# Side-chain changes in a minibinder against Psb28

An exposed strand edge offers backbone hydrogen bonds, while a helical face with hydrophobic and charged residues side by side calls for matching shape and charge. This site on Psb28, a photosystem II protein from Prochlorococcus marinus, presented both to a 63-residue minibinder.

Target sequence: MTKINENVAIQFVKGENEKDQPEIRLFRNLDGKNGKAVYKFYKPTTITLTNYKSVQRMFLIDSEGVLSTKKIDLSISEDHVKEVKSTYSWNSEEAFERFMRFASRYANSLSKN

Starting binder: DNWVEAKGYNFLKSLQIIQSTLEKILKAKGITGKEADRIIERITVELLIILFKKYSAESKANQ

Here is the predicted structure of the unmutated complex.
Amino acid sequence: MTKINENVAIQFVKGENEKDQPEIRLFRNLDGKNGKAVYKFYKPTTITLTNYKSVQRMFLIDSEGVLSTKKIDLSISEDHVKEVKSTYSWNSEEAFERFMRFASRYANSLSKN
Amino acid sequence: DNWVEAKGYNFLKSLQIIQSTLEKILKAKGITGKEADRIIERITVELLIILFKKYSAESKANQ
């Protein structure tokens, strides 16, 4: 049976798929060992004035499992969450390749719906 | 901070363009559905590994 992604999603709240599509920027450290992806969500759909204080991690979910990061910065305006910035880091070739498999699956899932 | 931004200022949009192009090529060859998804994932990941390492480290050294 060919392996496919049945649940490819980004979540800030467990069980709630984030529907906003992030802007993602990739960086490599000049020391050659580390990299990071900076996610920016300008219209997050799952983080509200009611729950934002409980948001601790961004979860990247696919068939291989769950990657996560605690590097989250929230920008709150008077009556809504204005922006979420989250940074996912890797420090090995294996971790980089794992992240790229998620990123590829996520992008493809958006083209399917 | 010694961070260098990799090619493609919006990585998600870049991925979507690459995958849309691959999907069109595969469809022209009669390959669709889950088989196409698997091939698209493999090719996309291989391309990203190559481009990210070469772009981030040094374009002149890797060609």

The binder laid a short strand along the target's strand around R28, and set two helices against the target helix running from about E93 to S111. All structures and changes in binding described here were computed, and none was measured.

## Step 1: W3H, L15M and I49Y

With W3H, L15M and I49Y, predicted affinity fell sharply. On the binder's strand, W3 had spread across target F27, R28, N29 and N34 through K36. The smaller histidine reached only F27, and neighbouring backbone hydrogen bonds to target R28 and L30 disappeared.

In the binder's helices, M15 added contact with target S104, and Y49 hydrogen-bonded to target E93. Loosening of the strand seemed the likeliest cause, although no change was isolated.

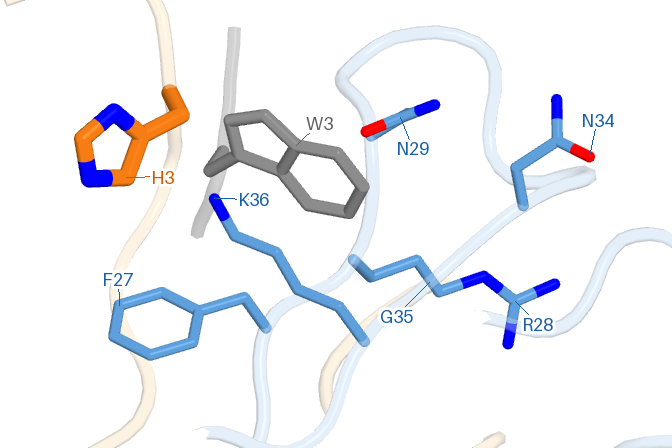
Binder W3H, with the old side chain gray, the new one orange, and target F27, R28, N29, N34, G35 and K36 blue. The close-ups each come from a single predicted structure, whose polar contacts are dashed; only those that persist from model to model count as bonds in the text.

## Step 2: W3L and K53W

The pair W3L and K53W ranked level with the start. Leucine retained part of the tryptophan's footprint, at target R28, N29 and K36. In the binder's second helix, W53 traded a salt bridge with target E93 for broad contact that included target W90 and F96. A gain there may have offset a loss on the strand.

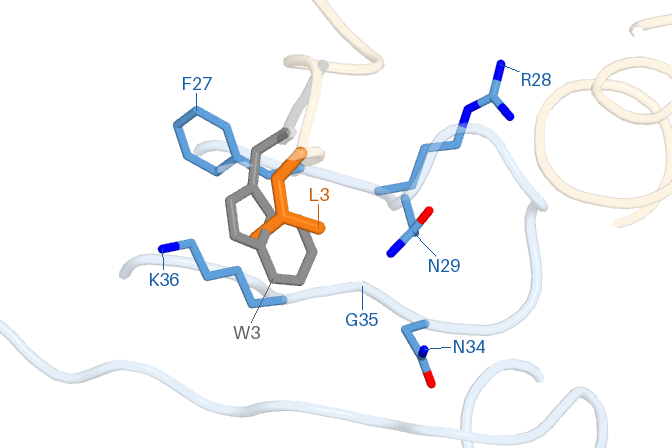
Binder W3L beside target F27, R28, N29 and K36.

## Step 3: N2M and D37Q

Predicted affinity decreased with N2M and D37Q. Near the binder's amino terminus, M2 preserved the backbone hydrogen bond to target L30. In the second helix, neutral Q37 still bonded to target N108 but could not form the salt bridge with target K112. Binder A6 and F52 also lost packing against target L26, so the cause remained unclear.

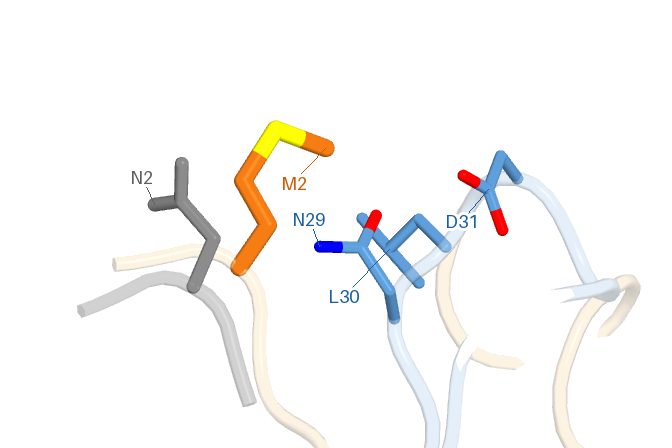
Binder N2M beside target N29, L30 and D31.

## Step 4: F52E and K53H

F52E and K53H left predicted affinity essentially unchanged. From the binder's second helix, F52 had nestled among target L26, F27, R28, W90 and F96. Glutamate touched only R28 and F96, but its salt bridge with R28 perhaps compensated for the missing ring. Binder H53 replaced the salt bridge to target E93 with a hydrogen bond.

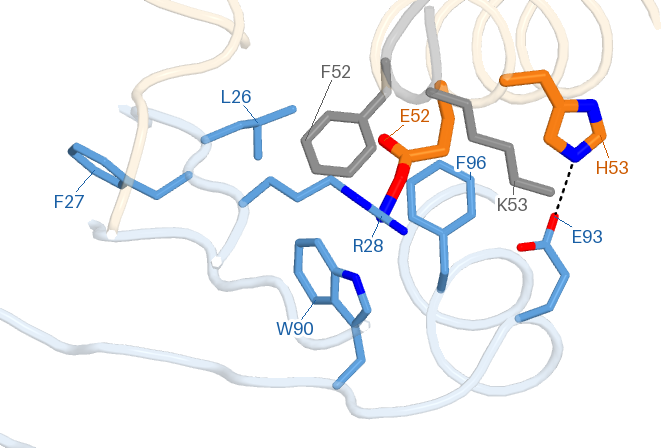
Binder F52E and K53H with target L26, F27, R28, W90, E93 and F96.

## Step 5: Q16N and D37H

After Q16N and D37H, the modelled interface deteriorated badly. Position 16, in the binder's first helix, only grazed the target before and after. Binder H37 rested against target I4 and K112 without the aspartate's hydrogen bond or salt bridge. Farther away, binder F11 lost its backbone bond to target I24. These contacts did not clearly explain so large a drop.

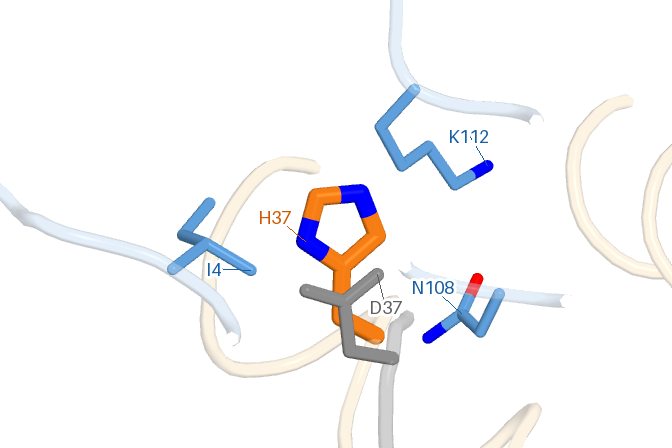
Binder D37H beside target I4, N108 and K112.

## Step 6: L12M, E41Y and A57D

The variant carrying L12M, E41Y and A57D ranked far lower. In the binder's first helix, L12 had linked target P22 and I24 with Y106, A107 and L110 on the target helix, whereas methionine touched only I24.

In the second helix, Y41 exchanged a salt bridge to target R105 for a hydrogen bond, and D57 gained a salt bridge with target R28. Lost hydrophobic packing, the lost R105 charge pair, or both could have outweighed that gain.

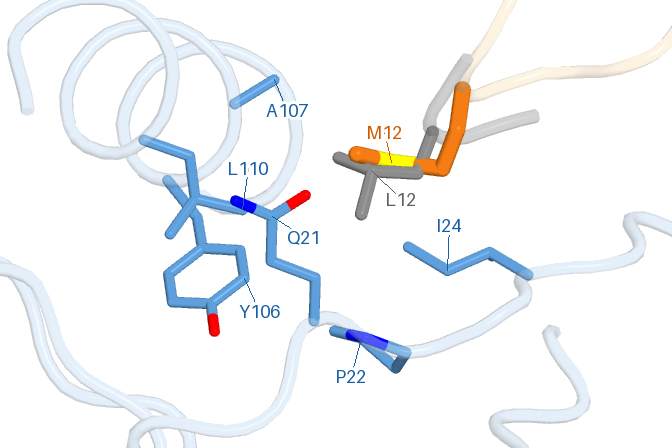
Binder L12M among target P22, I24, Y106, A107 and L110.

## Step 7: N2I, L12F and A57D

Predicted affinity held steady with N2I, L12F and A57D. Unlike methionine, binder F12 maintained contact with target Y106, A107 and L110. Binder D57 again paired with target R28, while I2 lost the backbone bond to target L30. The contrast with step 6 suggested that reaching the target helix from position 12 mattered, although binder E41 was also intact here.

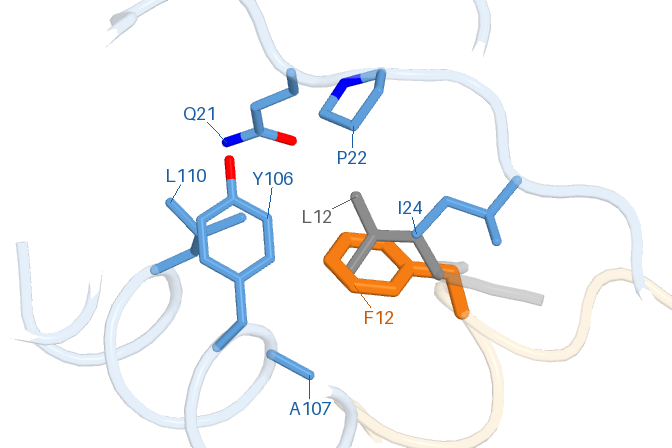
Binder L12F among target I24, Y106, A107 and L110.

## Step 8: N2Q and F11I

N2Q with F11I made no appreciable difference to the ranking, leaving the start as the best design so far. Binder Q2 met target L30 just as asparagine had. At the head of the first helix, I11 stayed against target I24 and L26 but no longer reached M100 or A103. The aromatic ring appeared dispensable.

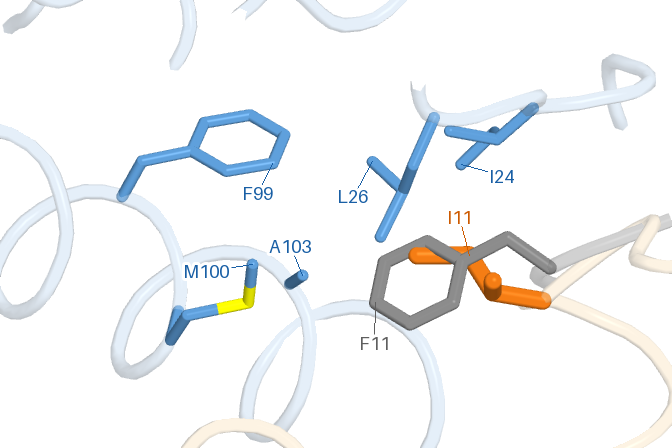
Binder F11I beside target I24, L26, M100 and A103.

## Step 9: N10D, F11I and K53D

With N10D, F11I and K53D, predicted affinity rose slightly, and all three were carried forward. Binder D10, in a loop, preserved the contacts with target E23 and I24, and I11 behaved as in step 8. Reversing the charge at binder position 53 moved its salt bridge from target E93 to R28. Since F11I had appeared neutral, one or both aspartates plausibly supplied the small gain.

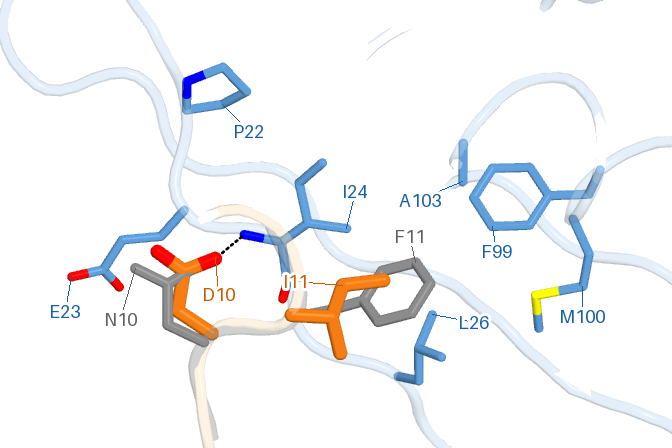
Binder F11I and N10D with target E23, I24, L26, M100 and A103.

## Step 10: I49M and K60I

The changes I49M and K60I improved the modelled interface, and this variant became the best design so far. In the binder's second helix, I49 had been touching only target F96, whereas the longer, flexible methionine also reached E97 and M100. Binder I60 lay against target L30 as lysine had, and binder S56 gained a hydrogen bond to target R28. Fuller packing at 49 was a reasonable explanation, but a more hydrophobic partner for L30 may also have helped.

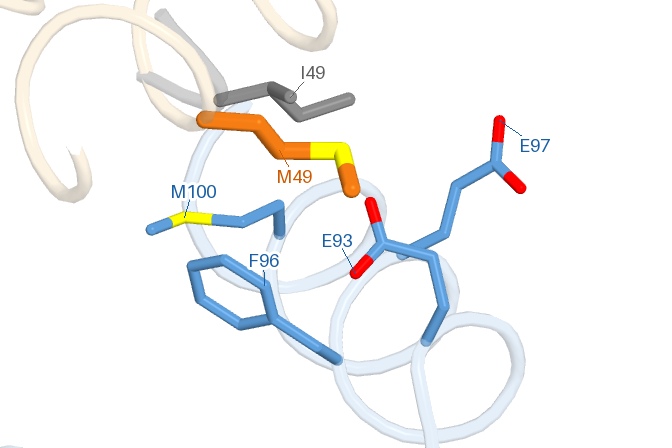
Binder I49M beside target E93, F96, E97 and M100.

## Step 11: M49F and S56E

Predicted affinity decreased steeply with M49F and S56E. Binder F49 touched target E93 and M100 but lost F96 and E97, perhaps because a rigid ring could not follow that surface. Farther along the helix, E56 formed a salt bridge with target R28 while binder D53 lost its own, suggesting that the carboxylates competed for the arginine.

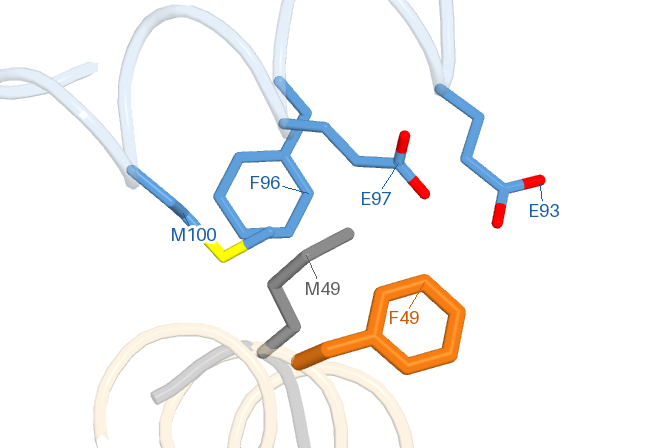
Binder M49F beside target E93, F96, E97 and M100.

## Step 12: Y9F and D37E

Together, Y9F and D37E ranked alongside the best design so far and were not retained. In the binder's loop, F9 settled against target L26, where tyrosine had made no consistent contact. Binder E37 lost the salt bridge to target K112 despite keeping its charge. Either the effects cancelled or both were small.

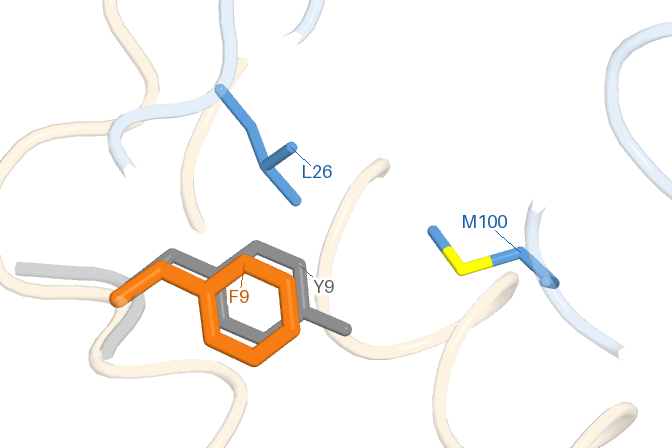
Binder Y9F near target L26 and M100.

## Step 13: V4W, E5V and V45P

V4W, E5V and V45P brought a large fall in predicted affinity. The binder's strand slipped by one residue: W4 took over W3's site around target F27 and K36, and V5 inherited the backbone bond to target R28. The salt bridge from binder E5 to target R25 was gone.

Binder P45 kept contact with target M100 but lost R101, and proline, lacking an amide hydrogen, may have strained the second helix. Either disturbance could have been responsible.

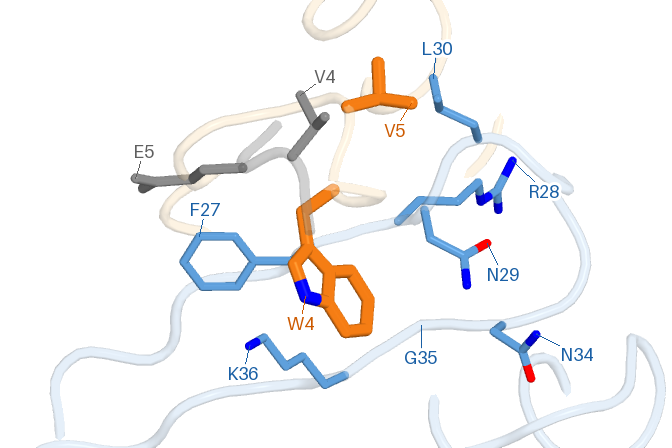
Binder V4W and E5V with target F27, R28, N29, L30 and K36.

## Step 14: L15A and E46R

With L15A and E46R, predicted affinity increased greatly, and both were kept. In the binder's first helix, L15 had leaned on target A107, which alanine merely brushed. Position 46, in the second helix, made no lasting target contact before or after.

Binder Q16 gained a hydrogen bond to the backbone of target A107, and binder L48 reached target S104, although some polar contacts disappeared, including binder D37's bridge to target K112. Removing bulk may have let the helices seat better, but the contacts did not explain the size of the gain or separate the two changes.

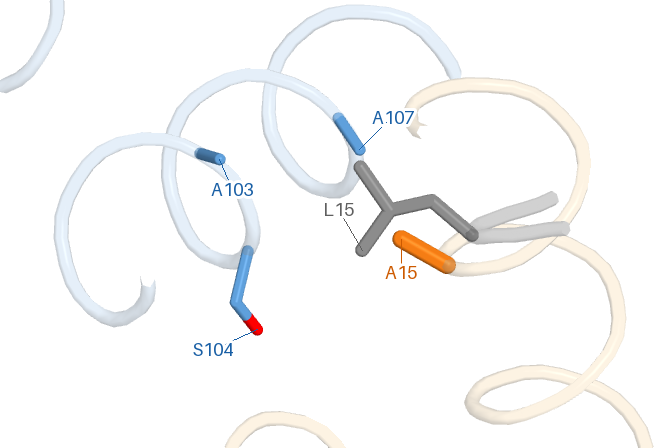
Binder L15A facing target A103, S104 and A107.

## Step 15: K7P, Y9F and S56I

K7P, Y9F and S56I scarcely moved predicted affinity and were not adopted. In the binder's loop, position 7 still had no regular target partner, and F9 touched target L26 as tyrosine by then did. In the second helix, I56 lay against target R28 much as serine had, consistent with the flat result.

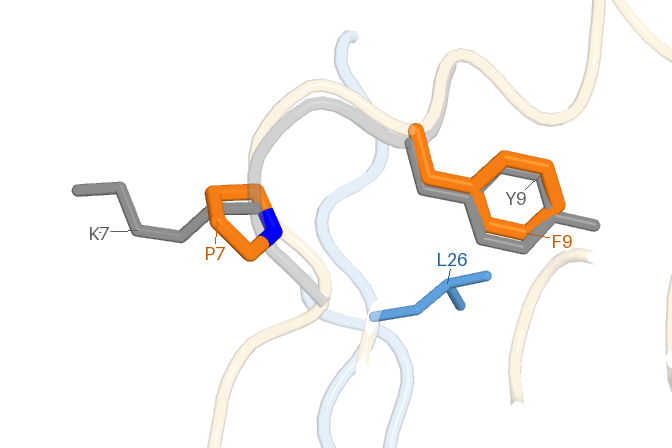
Binder Y9F and K7P with target L26.

## The design with N10D, F11I, L15A, E46R, I49M, K53D and K60I

The step 14 variant was the best overall. It ranked far higher than the start, and its interface was predicted with confidence.

Final binder: DNWVEAKGYDILKSAQIIQSTLEKILKAKGITGKEADRIIERITVRLLMILFDKYSAESIANQ

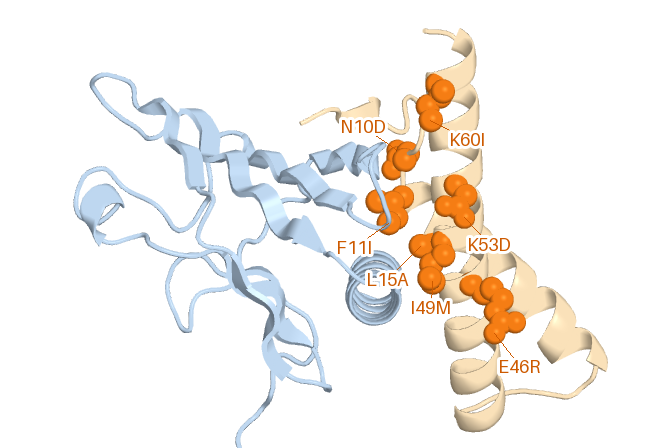
The final complex, with the target pale blue, the binder pale orange, and side chains that differ from the start as orange spheres.

## What Psb28 wants from a binder

The predictions favored a binder whose backbone at positions 2, 4 and 6 paired with target L30, R28 and L26, with tryptophan at 3 covering the surface around target F27 and K36. They also favored hydrophobic side chains on the binder's helices: isoleucine or phenylalanine at 11 against target I24, leucine or phenylalanine at 12 reaching target Y106, and methionine at 49 across target F96 and M100. Binder V45, L48 and F52 completed that surface, though F52 proved replaceable in one combination.

Around this core, the top design paired binder E5, E41 and D53 with target R25, R105 and R28, and hydrogen-bonded Q16 and Q19 to the target helix. Alanine at 15 and arginine at 46 were favored as a pair.

The features to avoid, each seen only alongside other changes, were histidine at binder position 3, a bulky residue at 4, methionine at 12, glutamine or histidine at 37, proline at 45, aromatic rings at 49, and an acid at 56 competing with D53.